Minibinder design against a Bacteroidales HTH LytTR-type domain

The target is an HTH LytTR-type domain-containing protein from Bacteroidales.

Target sequence: MEEYLIISNANFLLRVASEQIAYVCSEGSYCTLRLTNGDEYTFSFNLVVFEKKIVEQLAKTAHFFARVGRNYIINSQHIFSINLNTSELVLYNERFTEKFTLHVSKEPLKQLKAILDNAIK

Starting minibinder: MSEEEIERRIEEIVRKAVRLVKEEGKSAPEAIEIVAPDVKQLPKHARLKAFYKVYNALMRVKLEQ

Modelled complex:
């Protein structure tokens, strides 16, 4: 059964499946949701509030949504590659219109890579 | 093992990882490596969930500093 995230206000409703979410990035008091098809939606609440919505509404899949530093929540199910030398995290698979390359600090990437390396073994 | 017991074991592993970083001075990657054997004792279907819960808990510790 697919889980859906719903974000609604007086004039707008967005309903997206968990697997359609690629990442959310912080823009100060605002955050931007990016979907695998490239669509973007900007909200006037911060990343902490977005994370709470994920945890509250996506009970089965919330653990796949990983904070990466202060500025990103990524859907780890879509990780294509991690390159520590270039500090790049690439999200990509058959749901994507194109690869999404995120430039993030090495510290969270090292942690994320460690998790994935151990999950394989 | 029941799903309820699996969740309780995951929570214990997460607390251990957090303690390693907050109280014993380990880096987050080191803490992950130390608890990885504990995660691998869980049924296979629960391991990925446990690893990500460890990751997210350690990230929250870092962000709270």
């Amino acid at each position: 059964m697919e889980e859906y995230l719903i974000i609604s206000n007086a004039n707008f409703l967005l309903r997206v499946a968990s697997e359609q979410i690629a990442y959310v990035c912080s823009e100060g008091s605002y955050c931007t949701l990016r979907l695998t098809n490239g669509d973007e939606y900007t909200f006037s609440f911060n990343l902490v509030v977005f994370e709470k919505k994920i945890v509250e509404q996506l009970a089965k899949t919330a653990h796949f949504f990983a904070r990466v530093g202060r500025n990103y929540i990524i859907n780890s199910q879509h990780i294509f590659s991690i390159n520590l030398n270039t500090s790049e995290l690439v999200l990509y698979n058959e749901r994507f219109t194109e690869k999404f390359t995120l430039h993030v600090s090495k510290e969270p990437l090292k942690q994320l890579k460690a998790i994935l390396d151990n999950a394989i073994k | 093992m029941s799903e309820e017991e699996i969740e309780r074991r995951i929570e214990e592993i997460v607390r251990k990882a957090v303690r390693l970083v907050k109280e014993e001075g380990k880096s987050a990657p080191e803490a992950i490596e130390i608890v990885a054997p504990d995660v691998k004792q869980l049924p296979k279907h629960a391991r990925l969930k446990a690893f990500y819960k460890v990751y997210n808990a350690l990230m929250r510790v870092k962000l709270e500093q």

All structures and binding changes described here are computed predictions, with no measurement to confirm them.

The first mutant, A36K, is predicted to bind more weakly than the starting design. Ala36, on binder helix 2, rests against target Asn118, which the longer lysine only grazes. Binder Arg60 gains a salt bridge to target Glu51, but binder Ile32 leaves target Ala114 and Ile115, and binder Ala28 leaves target Gln111. A looser fit along helix 2 may explain the loss. The starting design remains the incumbent, the best design so far.

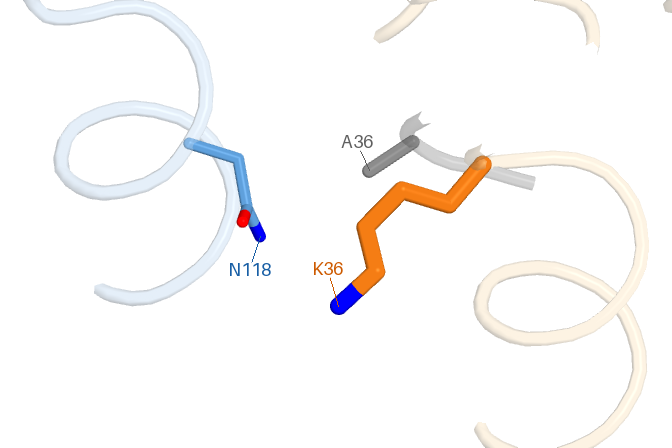
A36K beside target Asn118, with the old side chain in gray, the new one in orange and the target residue in blue. Dashes in these pictures mark polar contacts in a single prediction; the text counts only contacts that most of the models share.

Combining I32W, L48K and F51I gives a large predicted loss. In the incumbent, Ile32 on helix 2 and Phe51 on helix 3 both touch target Ile115 and its neighbours, while Leu48 lies against target Phe64. The mutant cannot be placed reliably on the target. Added bulk and charge may disrupt this largely nonpolar patch, but no single swap can be blamed.

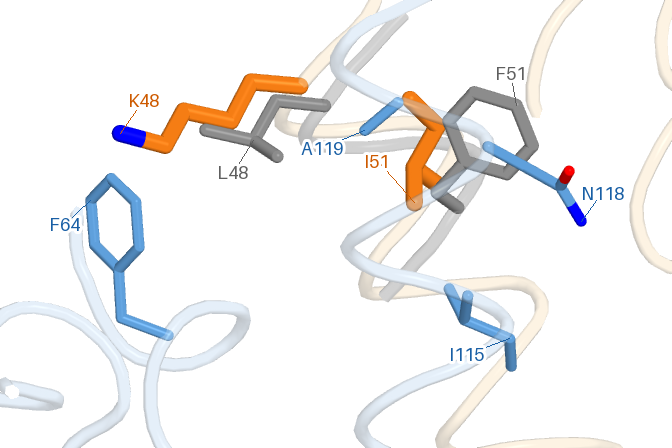
F51I and L48K with target Phe64, Ile115, Asn118 and Ala119.

A36Y, K49L and N56V together are predicted to be very damaging. They put a large ring where alanine meets target Asn118, remove the charge beside target His63, and replace a helix 3 amide lying near target Phe65 and Arg67. Valine has no side-chain hydrogen bonds and suits helices poorly, which could contribute, though the cause stays open without a trustworthy model of the complex.

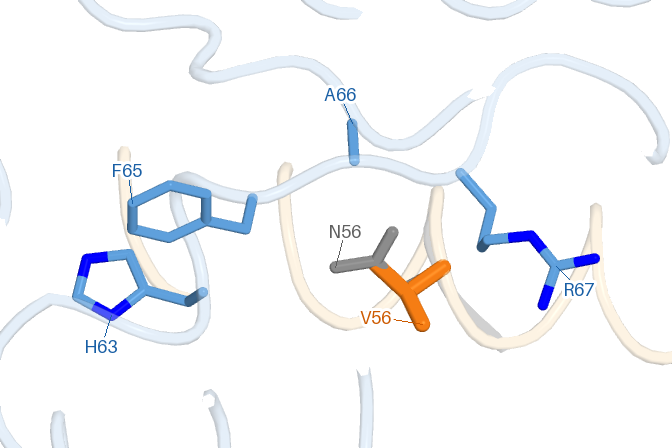
N56V, overlaid on the incumbent's pose, with target His63, Phe65, Ala66 and Arg67.

The mutant with A36K, Y52L and Y55F is expected to enhance affinity, and it becomes the incumbent. On helix 3, Leu52 keeps the tyrosine's contacts with target His63, Phe64 and Ile115 but gives up the hydrogen bond to Ser76. Phe55 stays against target Ala66, Gln111, Leu112 and Ile115, without the hydroxyl that bonded to the Arg67 backbone. Nearby, binder Asn56 gains a hydrogen bond to the backbone of target Phe65, and binder Lys53 reaches target His63. Since A36K alone was unfavorable, the tyrosine swaps probably supply the gain, separately or together. Burying a hydroxyl means stripping away its water, and the original hydrogen bonds may not repay that cost.

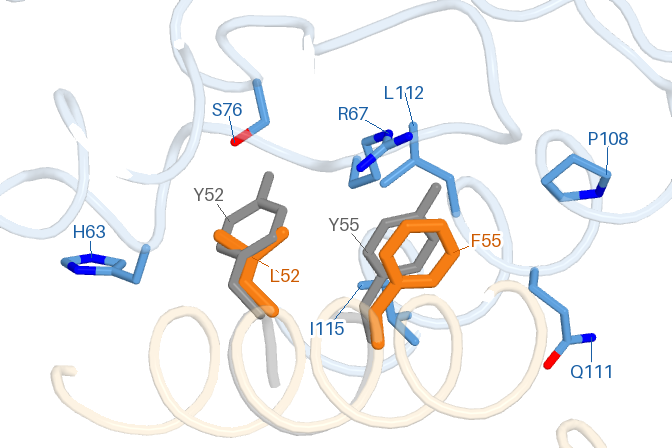
Y52L and Y55F among target residues including His63, Arg67, Ser76, Leu112 and Ile115.

For F51G with M59Q, the predicted effect is negative. Glycine gives up nearly all of the ring's contact with target Ile115, Asn118 and Ala119. Further along helix 3, Gln59 trades methionine's packing against target Arg67, Gly69 and Pro108 for a hydrogen bond to the Gly69 backbone. Binder Ile32 and Phe55 also slip off target Ile115. Both swaps remove nonpolar contact, and this mutant cannot separate their effects.

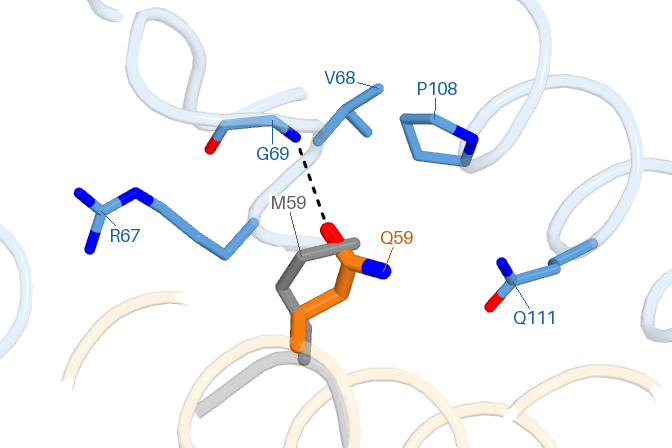
M59Q with target Arg67, Val68, Gly69, Pro108 and Gln111.

Pairing R15E with P29M yields a predicted gain, and both swaps are carried forward. Pro29, early in helix 2, touches target Gln111, whereas the longer, flexible methionine also reaches Ala114. Position 15, on helix 1, has no lasting contact with the target as either arginine or glutamate. The wider packing of Met29 is the more direct explanation, although an effect of the charge reversal cannot be excluded.

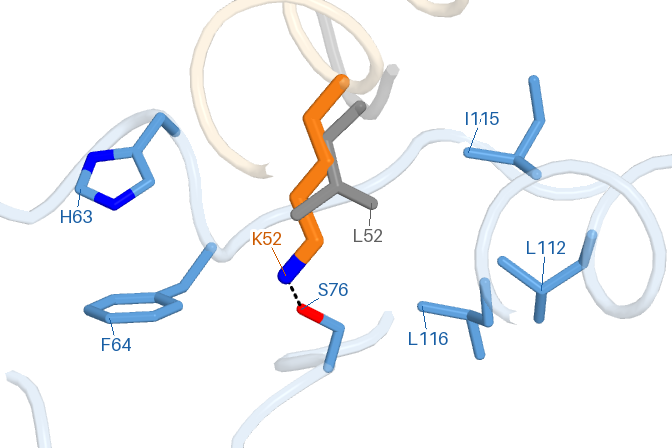
L52K with target His63, Phe64, Ser76, Leu112, Ile115 and Leu116.

The swaps L52K and L63V, which in the order of the run precede R15E and P29M and are made on the incumbent carrying only A36K, Y52L and Y55F, are expected to reduce affinity sharply. Leu52 sits against target His63, Phe64 and Ile115, and binder Leu63, near the end of helix 3, lies along target Arg67, Gly69 and Arg70. No dependable bound structure emerges. Burying a lysine charge is a plausible cause, though the shorter valine may also matter. Neither swap is kept, and the design with Glu15 and Met29 is the incumbent for what follows.

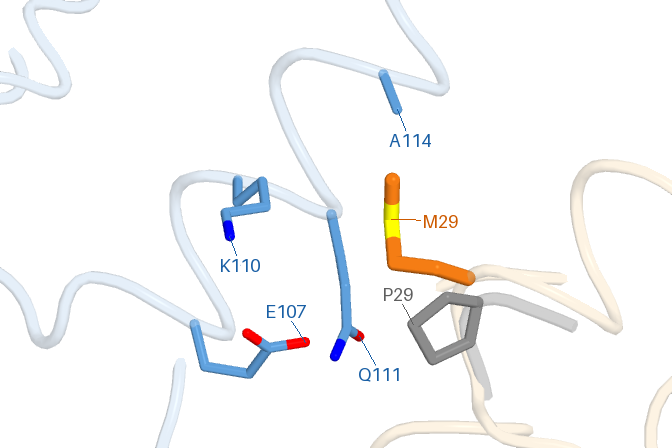
P29M with target Glu107, Lys110, Gln111 and Ala114.

With F51L and K53N, the binder is predicted to bind more weakly. Leu51 retains phenylalanine's contacts with target Ile115, Asn118 and Ala119, but the shorter Asn53 hardly reaches target His63. Binder Lys40 loses a hydrogen bond to the backbone of target Lys121, while binder Lys36 gains one to target Asn118. Reduced cover of His63 may be part of the cost.

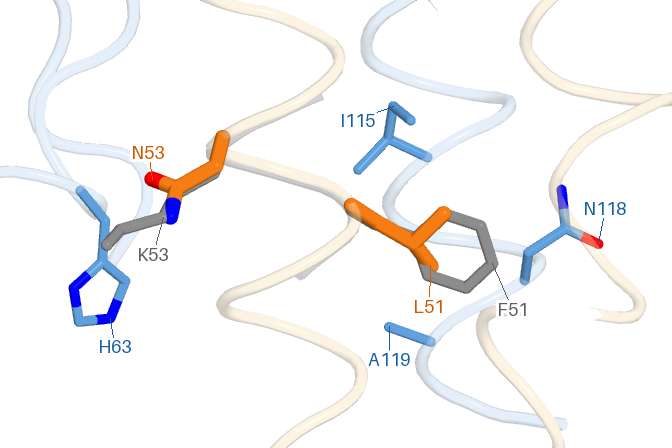
F51L and K53N with target His63, Ile115, Asn118 and Ala119.

F51Q plus L63Y has a strongly negative predicted effect. The polar Gln51 still touches target Ile115 but no longer Asn118 or Ala119. Binder Tyr63 stays on the target's Gly69 and Arg70 loop while losing Arg67, and binder Met59 comes off target Pro108. A rigid ring may fit this stretch less well than leucine, and an amide may be a poor partner for Ile115.

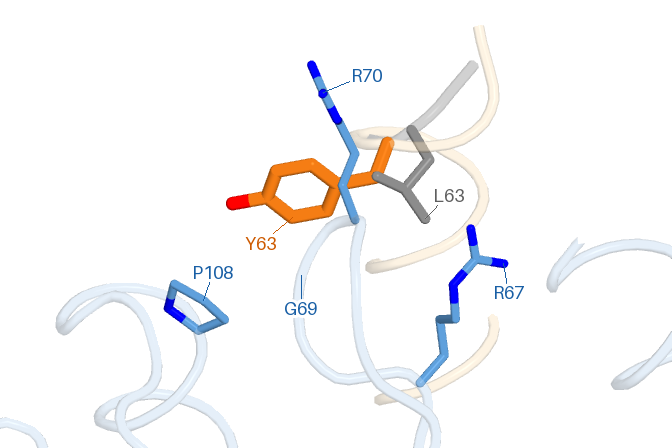
L63Y with target Arg67, Gly69, Arg70 and Pro108.

The helix 2 swaps M29Y and K36T are predicted to be damaging. Tyr29 keeps target Ala114 but exchanges Gln111 for Lys110, while Thr36 rests against target Asn118 as lysine does. Methionine may follow the surface of the target helix more easily than a ring can, but these small contact changes do not settle the cause.

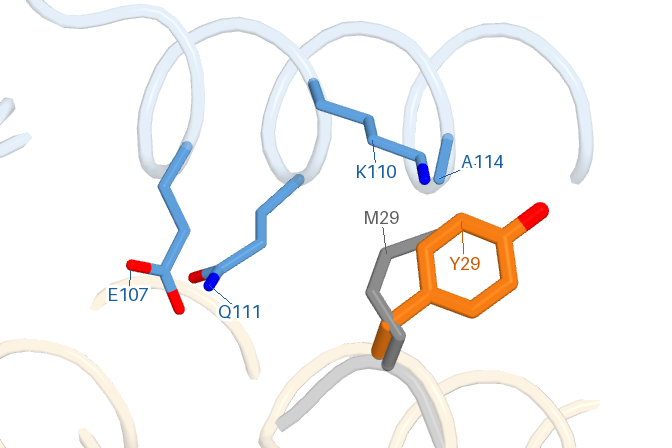
M29Y with target Glu107, Lys110, Gln111 and Ala114.

A mutant carrying F51Y, L52R and K62A is predicted to bind much more weakly. Tyr51 keeps the same target neighbours as phenylalanine, and position 62 has no persistent contact before or after. Arg52 hydrogen-bonds to target Ser76 but abandons His63 and Ile115, and binder Asn56 and Lys40 lose bonds to the backbone of target Arg67 and Lys121, respectively. Together with the L52K mutant, this suggests that a positive charge at position 52 suits the hydrophobic patch poorly.

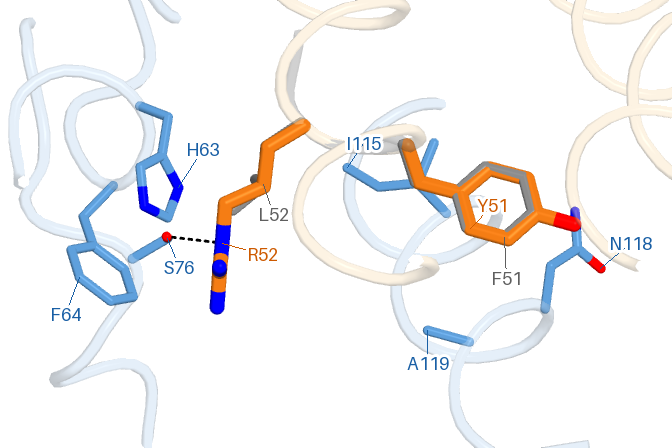
L52R and F51Y with target His63, Phe64, Ser76, Ile115, Asn118 and Ala119.

F51G on its own is predicted to be advantageous and joins the incumbent. The ring's packing against target Ile115, Asn118 and Ala119 shrinks to a glancing contact with Ile115, which binder Phe55 also leaves. In return, binder Ile32 reaches target Gln111 and binder Met59 reaches target Gly69. Removing the ring may let the helices settle differently, though the contacts do not fully explain the gain. The result also points to M59Q as the likely liability in the earlier pairing with F51G, with the caveat that that mutant lacked Glu15 and Met29.

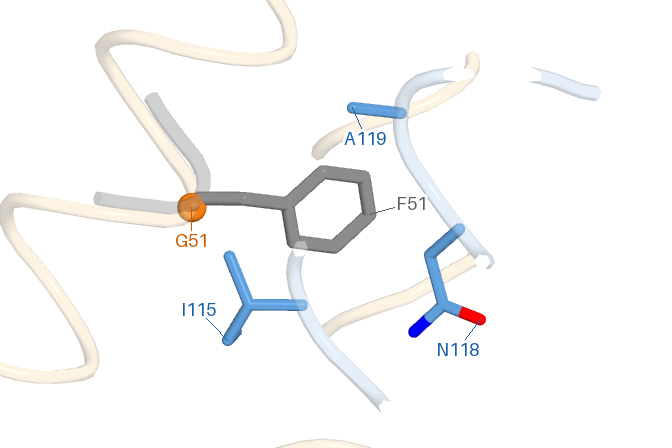
F51G with target Ile115, Asn118 and Ala119.

Introducing A28N, I32Y and M59Y brings a large predicted loss. Position 28 remains at the fringe of target Gln111. Tyr32 keeps target Ile115 but shifts from Gln111 to Ala114 and hydrogen-bonds to Asn118, while Tyr59 keeps target Arg67 and bonds to the Gly69 backbone. Meanwhile binder Met29 loses target Lys110 and Ala114, and binder Phe55 exchanges target Val68 for Ile115. The larger rings appear to displace neighbouring packing that their hydrogen bonds do not make up for.

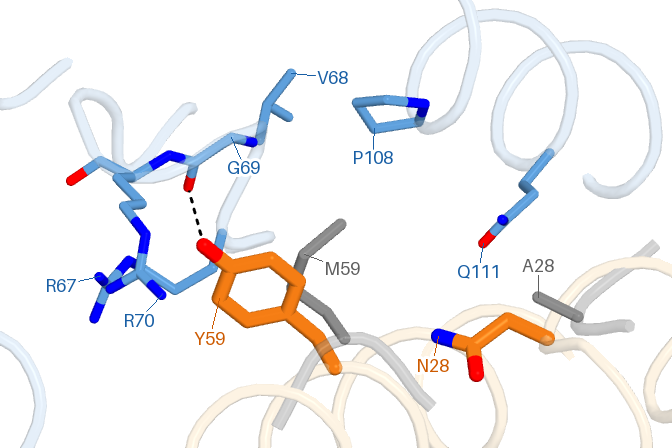
M59Y and A28N with target residues including Arg67, Val68, Gly69 and Gln111.

K49E, M59Q and L63E are together expected to reduce affinity. Glu49 still lies against target His63. Gln59 leaves target Arg67 and Gly69 to hydrogen-bond with Gln111, and binder Glu63 replaces leucine's packing along target Arg67, Gly69 and Arg70 with a salt bridge to Arg67. Exposed polar pairs compete with water, so they may be worth less here than nonpolar contact with the loop and the arginines' hydrocarbon stems.

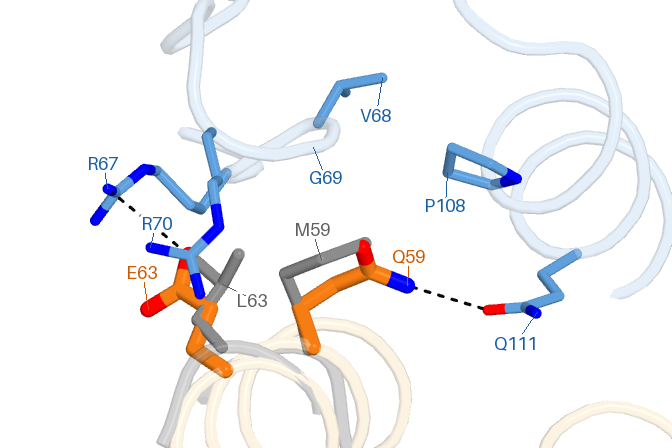
M59Q and L63E with target residues including Arg67, Gly69, Arg70 and Gln111.

The single swap H45K is predicted to be tolerated, with essentially no change in binding. Neither histidine nor lysine at this early helix 3 position makes sustained contact with the target, which fits the neutral outcome. The incumbent keeps His45.

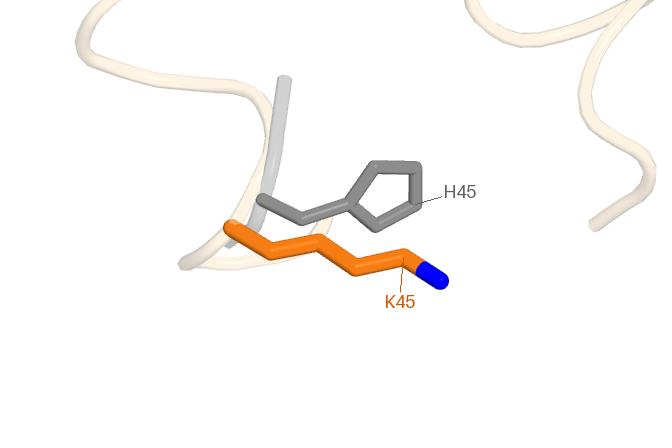
H45K, with no target residue near enough to be drawn.

When M29S is combined with L63E, the predicted effect is negative. Serine hydrogen-bonds to target Gln111 but cannot span Lys110, Gln111 and Ala114 as methionine does. Binder Glu63 again forms a salt bridge with target Arg67 at the expense of leucine's packing, and binder Met59 loses target Gly69. Both swaps exchange broad contact for a local polar one, and either could account for the loss.

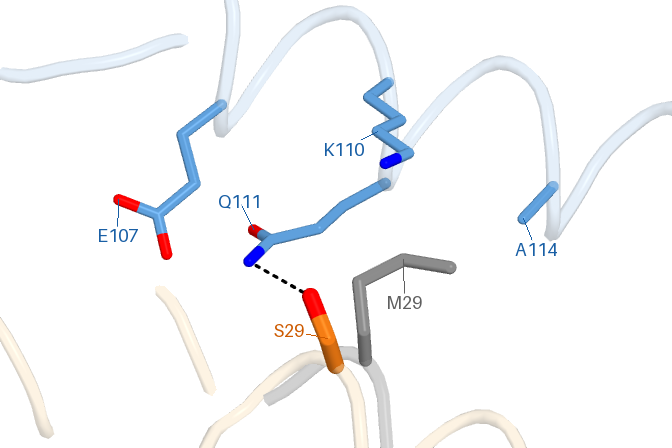
M29S with target Glu107, Lys110, Gln111 and Ala114.

The mutant with A28Q, R47F and L52M is predicted to bind more weakly. Gln28 gains a hydrogen bond to target Gln111, and Phe47 settles on target Ala119, which arginine only brushes. Met52, however, moves from target His63, Phe64 and Ile115 to Ala66, Ser76 and Leu112. Binder Met29 also loses target Lys110, and binder Met59 loses target Gly69. Vacating leucine's site may outweigh the additions, though the swaps are not tested apart.

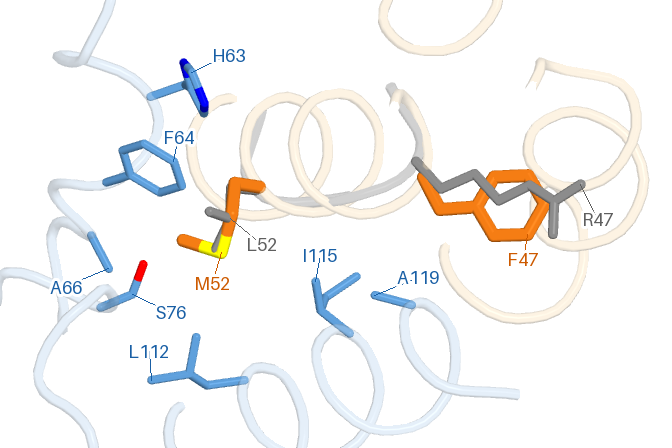
L52M and R47F with target residues including His63, Phe64, Ser76, Leu112 and Ala119.

H45R leaves predicted affinity about where it is. Like histidine and lysine, arginine finds no stable partner on the target from this position, so added positive charge here seems to matter little. The swap is not carried forward.

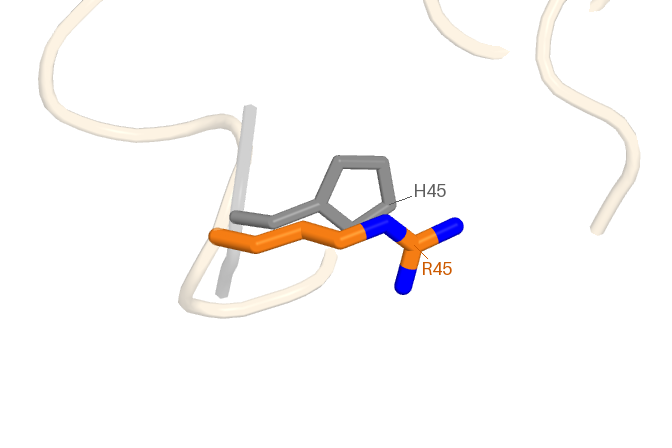
H45R, with no target residue within drawing range.

The best design overall carries R15E, P29M, A36K, F51G, Y52L and Y55F. It is predicted to bind far more tightly than the starting design, and its interface is modelled with confidence.

Final sequence: MSEEEIERRIEEIVEKAVRLVKEEGKSAMEAIEIVKPDVKQLPKHARLKAGLKVFNALMRVKLEQ

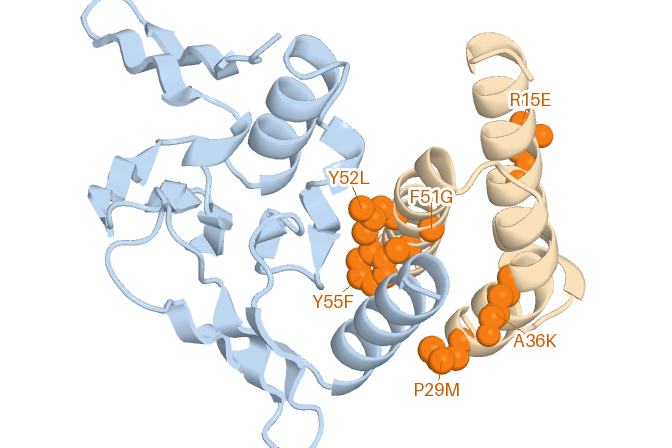
The final complex, with the target in pale blue, the binder in pale orange and the side chains that differ from the start as orange spheres.

The predictions favor a binder that presents nonpolar side chains along helix 3: Leu52 against target His63, Phe64 and Ile115; Phe55 against target Ala66, Val68, Gln111 and Leu112; and Met59 and Leu63 along the target's Arg67 to Arg70 stretch. Around them, binder Asn56 hydrogen-bonds to the backbone of target Phe65 and Arg67, binder Arg60 pairs with target Glu51, and binder Lys49 and Lys53 flank target His63. On helix 2, the favored side chains are a flexible Met29 and an aliphatic Ile32, which together cover target Lys110, Gln111, Ala114 and Ile115. Glycine is preferred to phenylalanine at binder position 51, while position 45 accepts lysine or arginine.

The predictions disfavor a positive charge at binder position 52, bulky aromatic rings at 29, 32, 59 or 63, and polar swaps at 29, 59 or 63 that obtain a hydrogen bond or salt bridge by giving up packing. These cautions come from mutants with several swaps, so they describe patterns more firmly than the effect of any one residue.